Editing a minibinder against a PqqD family chaperone

The target was a PqqD family peptide modification chaperone from an unclassified Sphingomonas, possibly a single domain of it: MFVRSPSALWTELDGQFMLMNIENGSYYEMAGIGGAIWQMLETPQSEAELIEAILSRYDVERDQCTRDVRAFLDKLVATHVVTEQPDSAGTTAPPAG

The starting design was a 92-residue minibinder: SNLQNEDGTFREIDADKPDEQSDKQVSRMIRFFQEAIKMLKRILALLAAAEAGPPTPEAERYKQFSQARLESLLAQNQRLAAIHKRVRKRRQ

Structure prediction before any mutation:
């Protein structure tokens, strides 16, 4: 699962997403499909969920989409604007109570 | 392919090198800095209001980072506005 870091501040301007990591002050921009991924990450998303959503919205090949989404997510994690949480890190949230 | 060229480009922006960016990109950066300043002020106000005593170590680090970033952005916003004027003049 991938989640936005609380250290990432962002806004969308003129169809571009501008991001800042408050811890180190680095600034980034994203557009197009990268922006769509960022929007989807408003809630926790798996790599598979992101790939399928992109394939359903955009005319891209599955193999290329998979490679590009992985590379993009790796960059987001490396710059600390997203964190990766393993799906199998333990029990899911308790059922009730 | 397209994802790497358009959307996979997670480009770091150097605010001190505006001549590597279009006038429209610099204008977006100025607007972003203004929005980031507002967000940081809100974060700091919420942190101050939410705690009767000292926050957790994680919250304290986040507050310290937010305060330092706010001070830096206020100074950078002034410099970026001056740089943006130079970029627009150069473009004719």
């Amino acid at each position: 699962m991938f989640v936005r870091s609380p250290s990432a501040l962002w806004t969308e301007l003129d169809g571009q997403f501008m991001l800042m990591n408050i811890e180190n002050g680095s600034y980034y921009e994203m557009a197009g499909i990268g922006g769509a991924i960022w929007q989807m990450l408003e809630t926790p998303q798996s790599e598979a969920e992101l790939i399928e959503a992109i394939l359903s919205r955009y005319d891209v090949e599955r193999d290329q989409c998979t490679r590009d989404v992985r590379a993009f997510l790796d960059k987001l994690v490396a710059t600390h604007v997203v964190t990766e949480q393993p799906d199998s890190a333990g029990t899911t949230a308790p059922p009730a109570g | 392919s397209n994802l790497q060229n358009e959307d996979g480009t997670f480009r770091e922006i150097d605010a001190d090198k505006p001549d590597e960016q279009s006038d429209k990109q610099v204008s977006r950066m100025i607007r972003f800095f203004q929005e980031a300043i507002k967000m940081l002020k809100r974060i700091l106000a919420l942190l101050a209001a939410a705690e009767a005593g000292p926050p957790t170590p994680e919250a304290e680090r986040y507050k310290q980072f937010s305060q330092a970033r706010l001070e830096s952005l206020l100074a950078q916003n002034q410099r970026l506005a001056a740089i943006h004027k130079r970029v627009r003049k150069r473009r004719q």

The site centred on the target's strands. A short binder strand paired with target Y27 to E29 and set binder F10 against target Y28, M30 and the helical residues F72, K75, L76 and T79. The binder's first helix lay across target L9, T11, L13, M18, M20 and Y27, while its later helices reached the target loops at P6 and I22. Binder L3 met target I33, D68 and V69.

Every structure and binding effect described here was predicted by computation, and none was measured. Each mutant was made from, and compared with, the incumbent, meaning the best design up to then. Edits and unlabelled residues belong to the binder.

1. With F33Y and Y62W introduced, binding was predicted to weaken. Y33 kept the contact with target Y27 and added target M20. W62 stayed on target P6 but lost the tyrosine's hydrogen bond to its backbone, and exchanged target I22 for S7 and E23. The salt bridge from R11 to target E29 also disappeared, so the cost may not have been purely local.

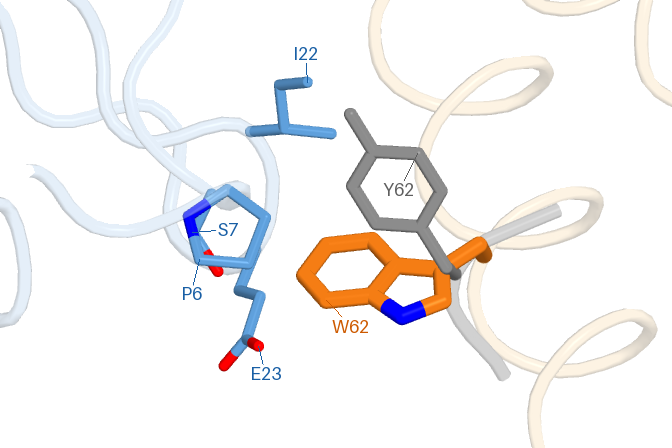
Y62W beside target P6, S7, I22 and E23, with the old side chain gray, the new one orange and target residues blue. These views use one predicted model apiece and draw its polar contacts as dashes; the text goes by what most predictions agree on, which may be fewer bonds.

2. For this binder, S66W with R69Q greatly hindered predicted binding. S66 had only grazed target I22, whereas R69 had lain against target M20, I22 and G25 and hydrogen-bonded to that loop's backbone. The mutant could not be placed reliably on the target. Added bulk or the loss of arginine's reach could have been responsible.

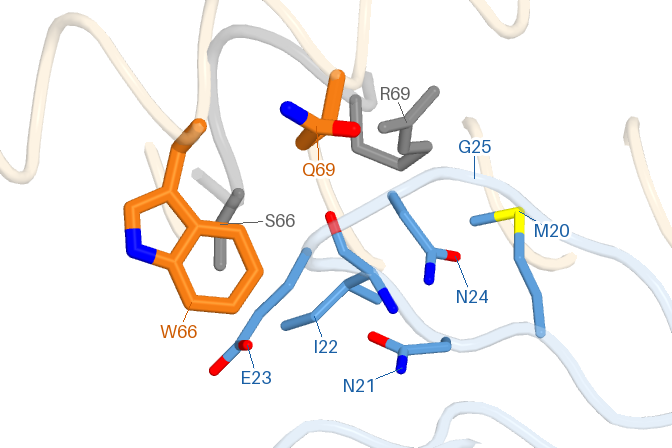
S66W and R69Q beside target M20 through G25.

3. The F33Y, R69N mutant was predicted to engage the target less strongly than the incumbent. N69 preserved the hydrogen bond to the backbone of target I22 but no longer reached target G25. Y33 only brushed target Y27, which also lost contact with L73. Thinner packing around these residues was a plausible cause.

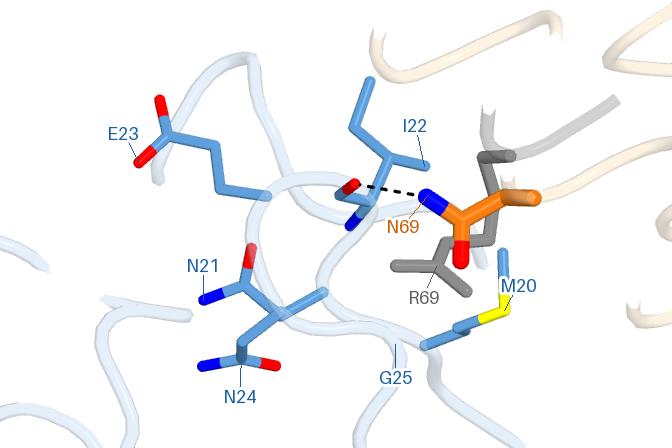
R69N beside target M20 through G25.

4. The computed verdict on F10T with R69N was greatly reduced binding, and no dependable pose emerged. Because the previous mutant had still docked with R69N, suspicion fell on F10T. A small, polar threonine could hardly fill the space that phenylalanine had occupied among target Y28, M30, F72 and L76.

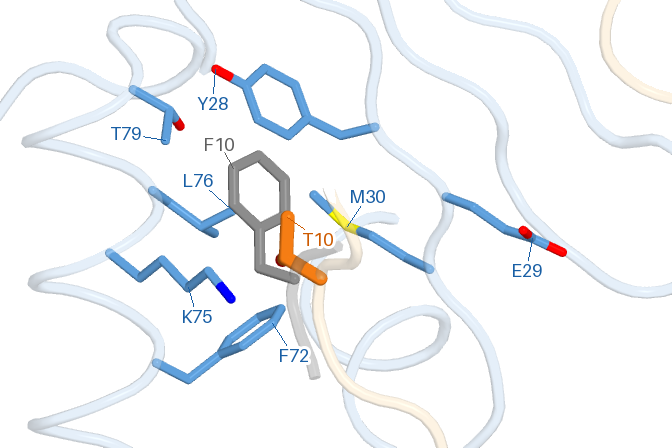
F10T among target Y28, M30, F72, K75, L76 and T79.

5. Against the target, the E35K, A36L form was predicted to perform better than the incumbent. A36 had scarcely reached target L9 and M20, but leucine packed against both, and I43 joined in at target L9. K35 kept target T11 and added L13. Filling a hydrophobic gap probably helped, as might a positive charge near target D14, though the effects were not separated. Both edits were carried forward.

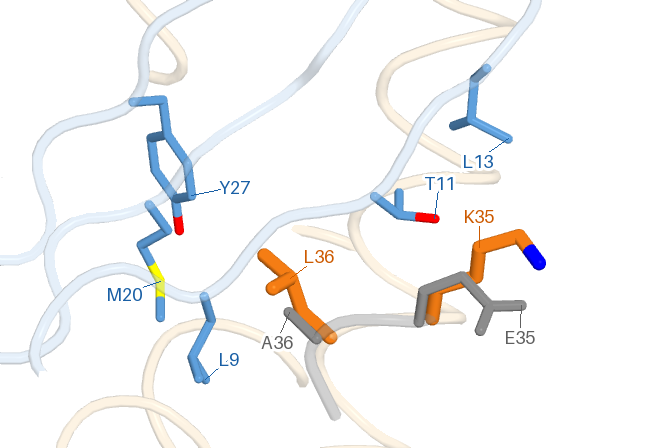
E35K and A36L near target L9, T11, L13, M20 and Y27.

6. With E12S and I13Y introduced, binding was expected to stay about the same. S12 still rested on target Y28. Y13 kept the backbone hydrogen bond and packing with target Y27 but gave up target M18, Y28 and E29. Main-chain pairing can survive a change of side chain, which may explain the tolerance. The incumbent stayed.

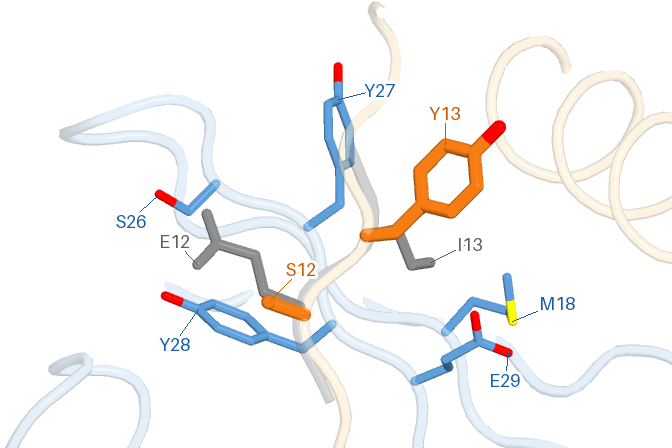
E12S and I13Y beside target M18 and S26 through E29.

7. For this binder, Q25G with M39Q was neutral for predicted binding. Glycine removed the hydrogen bond from Q25 to target E29, while Q39 replaced a loosely touching methionine and bonded to the backbone of target W10. Either the loss and gain balanced or neither mattered much, and the edits were not kept.

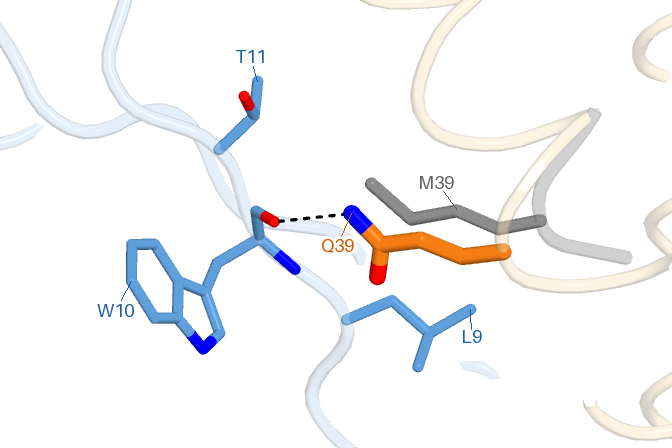
M39Q beside target L9, W10 and T11.

8. The D7N, R69W mutant was modelled as engaging the target far less strongly than the incumbent, and its placement was uncertain. D7 had only skimmed target G32 and I33, which made R69W the likelier cause. A rigid indole would poorly imitate a flexible arginine lying along the target's I22 loop and donating a hydrogen bond to it.

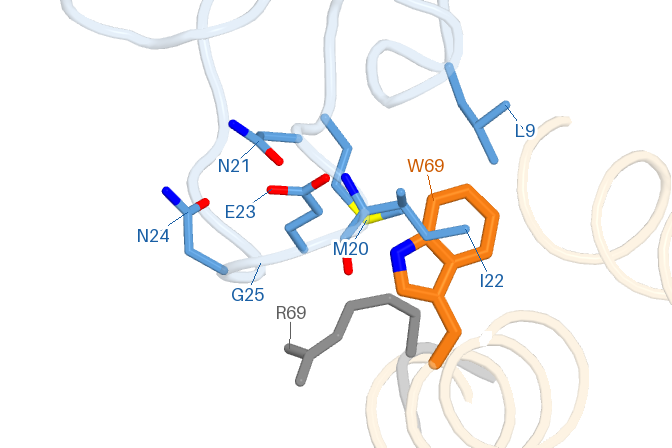
R69W, laid onto the incumbent's pose, near target L9 and M20 through G25.

9. The verdict on I13T with Y62H was a large drop in predicted binding. I13 had covered target M18 and Y27 to E29, and Y62 had met target P6 and I22. Both replacements were smaller and more polar, so separate patches may have weakened together, but there was no trustworthy pose to inspect.

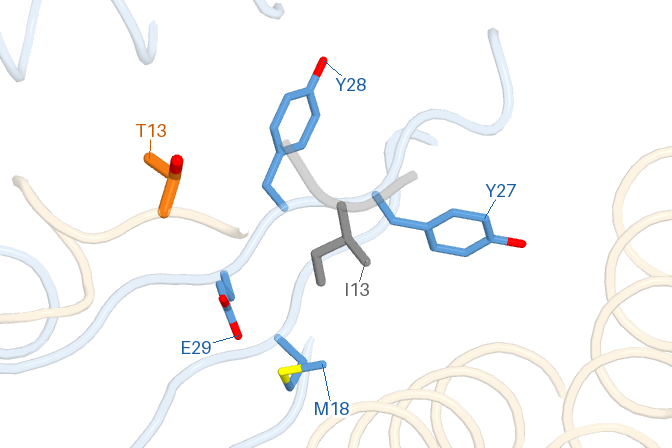
I13T, laid onto the incumbent's pose, near target M18, Y27, Y28 and E29.

10. Against the target, the F32I, K35L form performed far worse than the incumbent in the prediction. F32 had spanned target T11, M18, L19 and Y27, whereas I32 reached only target L13 and M18. L35 kept the lysine's partners but lacked its charge, and R28 lost packing on target D14 and M18. The contacts suggested that a branched side chain could not replace a broad ring here, although K35L may have contributed.

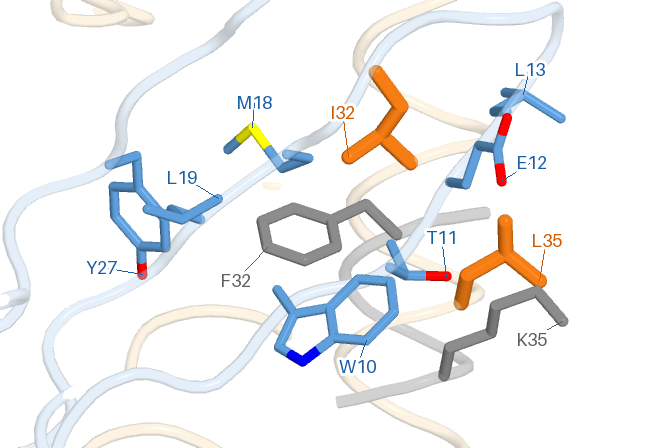
F32I and K35L over target T11, L13, M18, L19 and Y27.

11. With T9S and F65M introduced, computed binding stayed about level. T9 had made only glancing contacts, while S9 formed backbone hydrogen bonds with target M30 and A31. M65 covered target I22 and E23 just as phenylalanine had. The new bonds brought no evident net benefit, and the incumbent remained.

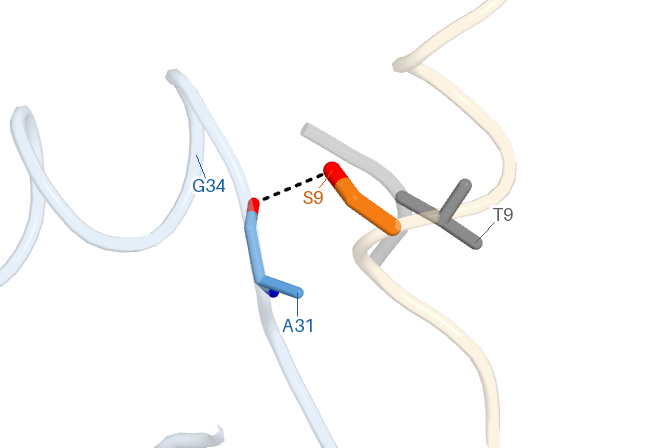
T9S beside target A31 and G34.

12. For this binder, E12L with R31P was predicted to hinder binding. L12 kept the contact with target Y28. P31 lost arginine's salt bridge to target D14, and nearby R28 lost its own bridge to that residue too. Proline lacks the backbone NH that a helix uses, so it may have distorted this stretch as well as removing a charge.

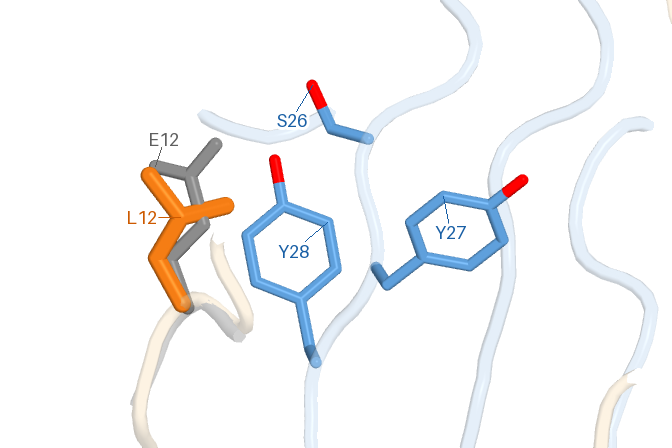
E12L beside target S26, Y27 and Y28.

13. The D7P, Y62N mutant was expected to engage the target less strongly than the incumbent. P7 settled against target I33, which aspartate had hardly touched. N62, however, lost target P6 altogether and only grazed target I22. Losing the ring's packing may have outweighed the new contact, though proline could also have strained its loop.

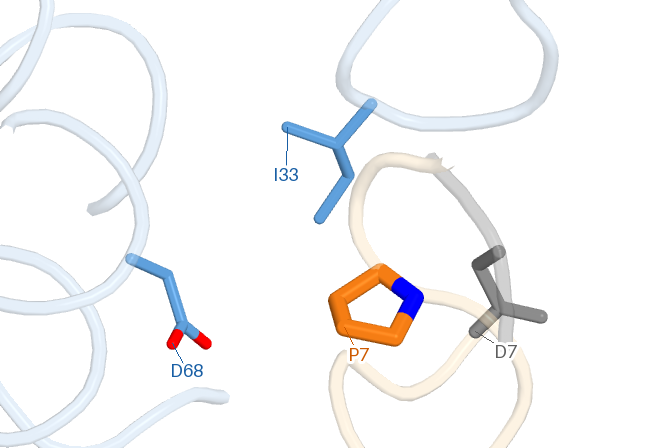
D7P near target I33 and D68.

14. The computed verdict on L3F with R61P was greatly improved binding. F3 met the same target residues as leucine, I33, D68 and V69, with a larger ring that may have fitted them more fully. R61 had made no lasting contact, but P61 rested on target P6. F65 shifted from target E23 toward P6 and S7, while Y62 gave up its hydrogen bond and its contact with target I22. Neither edit could be credited alone, and both entered the incumbent.

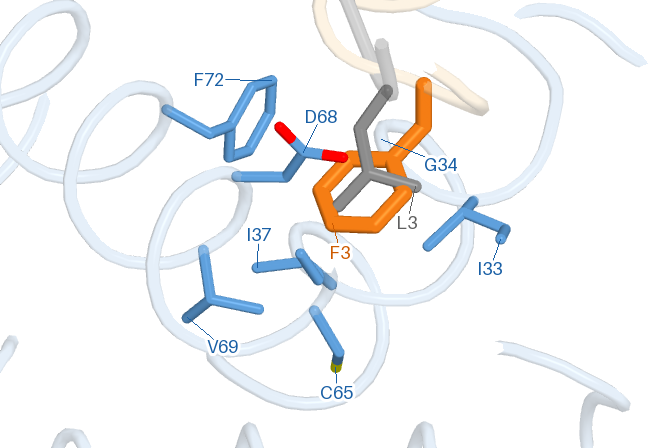
L3F among target I33, I37, C65, D68, V69 and F72.

15. Against the target, the T9I, Q25F form was predicted to perform on a par with the incumbent. I9 firmed up a faint contact with target F72, but F25 stayed as marginal to target M18 and E29 as glutamine had been. Extra hydrophobic surface seemed to offer little at these edges, and neither edit was retained.

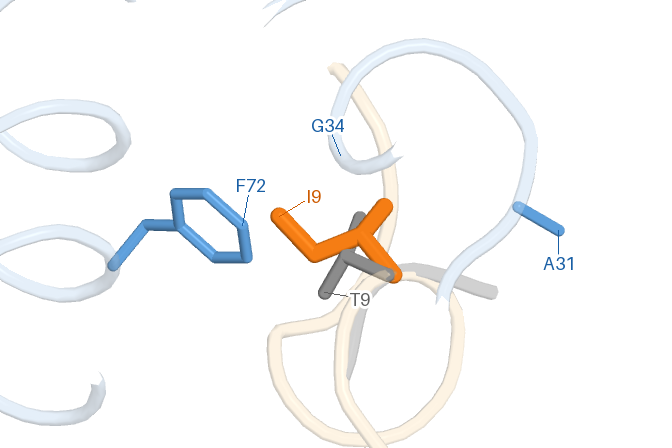
T9I near target A31, G34 and F72.

16. With R11Q and R31M introduced, predicted binding hardly changed. Q11 lost the salt bridge to target E29 but preserved their backbone hydrogen bond. M31 traded a salt bridge with target D14 for packing on target L13. These charge pairs appeared dispensable, perhaps because water competes well for surface charges. The incumbent stood.

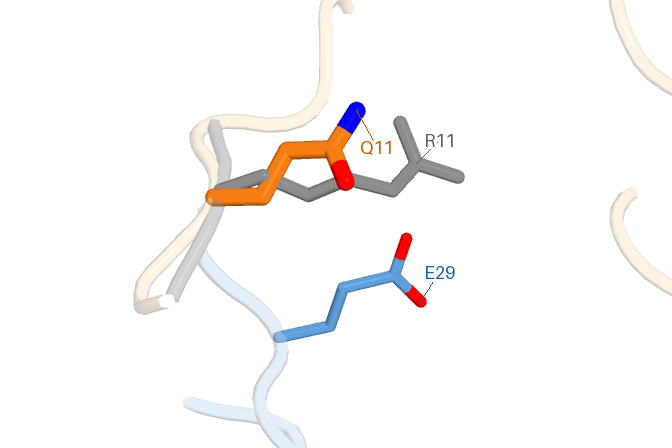
R11Q beside target E29.

17. For this binder, R11Q with L40P severely hindered modelled binding and left no reliable pose. R11Q had just been tolerated, which pointed to L40P. Leucine had lain against target L9, and a proline there would probably both remove that packing and disrupt the helix carrying F32 and L36.

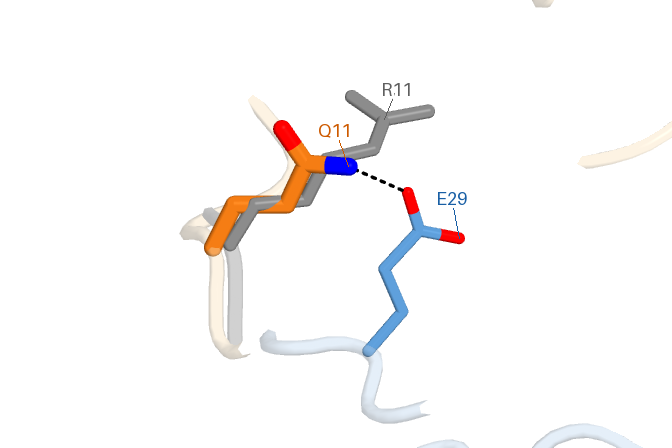
R11Q shown with target E29.

18. The I13F, R28M mutant was predicted to engage the target about as strongly as the incumbent. F13 kept isoleucine's contacts and added target M18. M28 retained packing on target L13, D14 and M18, but lost the salt bridge to target D14 and the hydrogen bond to target Q16. Added packing may have offset those polar losses. The edits were not adopted.

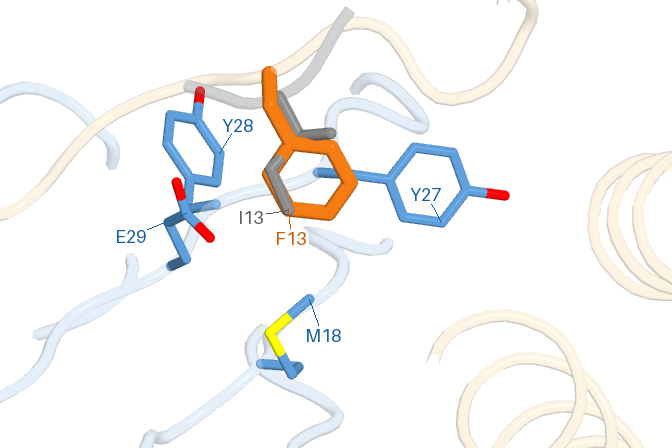
I13F near target M18, Y27, Y28 and E29.

19. The verdict on E12R with L73M was sharply reduced binding in the prediction. R12 still met target Y28, and M73 still met target M20 and I22, yet the binder shifted on the target. A15 left target Y27 and R28 left target Q16 and M18, while binder M29 moved onto target M18 and Y27. The contacts at the edited positions did not explain so large a loss.

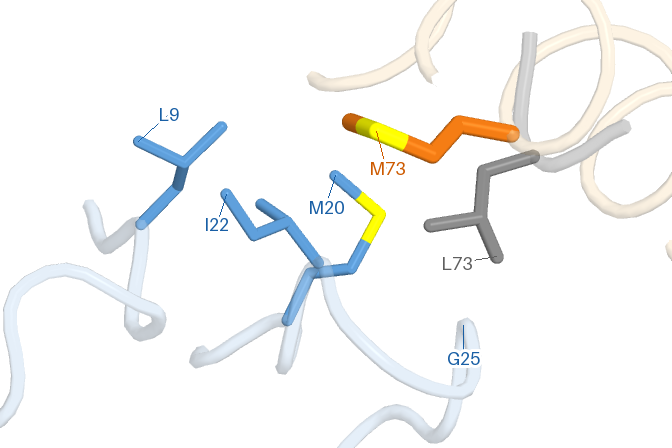
L73M near target L9, M20, I22 and G25.

The best design overall was mutant 14, carrying L3F, E35K, A36L and R61P. Its interface was confidently modelled, and it was predicted to bind far better than the start. Its sequence was: SNFQNEDGTFREIDADKPDEQSDKQVSRMIRFFQKLIKMLKRILALLAAAEAGPPTPEAEPYKQFSQARLESLLAQNQRLAAIHKRVRKRRQ

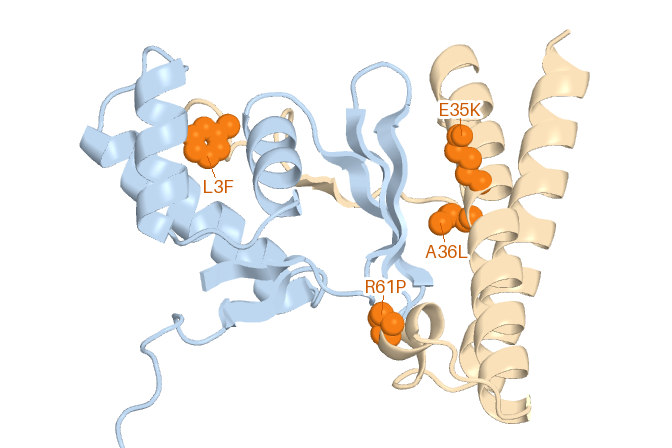
The final complex, with the target pale blue, the binder pale orange and the side chains changed by L3F, E35K, A36L and R61P as orange spheres.

The predictions favored well-fitted hydrophobic side chains around a backbone pairing with target Y27 and E29. Aromatic rings appeared to carry the interface at F10, between the target's strand and helix, and at F32, across its strands. The gains came in pairs: leucine at 36, over target L9 and M20, with lysine at 35; and phenylalanine at 3, against target I33 and V69, with proline at 61, against target P6. The predictions also favored keeping the long R69 at the target's I22 loop and tyrosine at 62. Every mutant replacing either fared worse, although each carried another edit.

Positions 9, 11, 25, 28 and 39 accepted substitutions without net gain, so an added hydrogen bond or a particular salt bridge seemed to count for little. Position 13 accepted large aromatic residues, whereas threonine there accompanied a large loss. The predictions argued against shrinking the rings at 10 and 32, combining E12R with L73M, and placing proline within the first helix, which lay across the target's strands.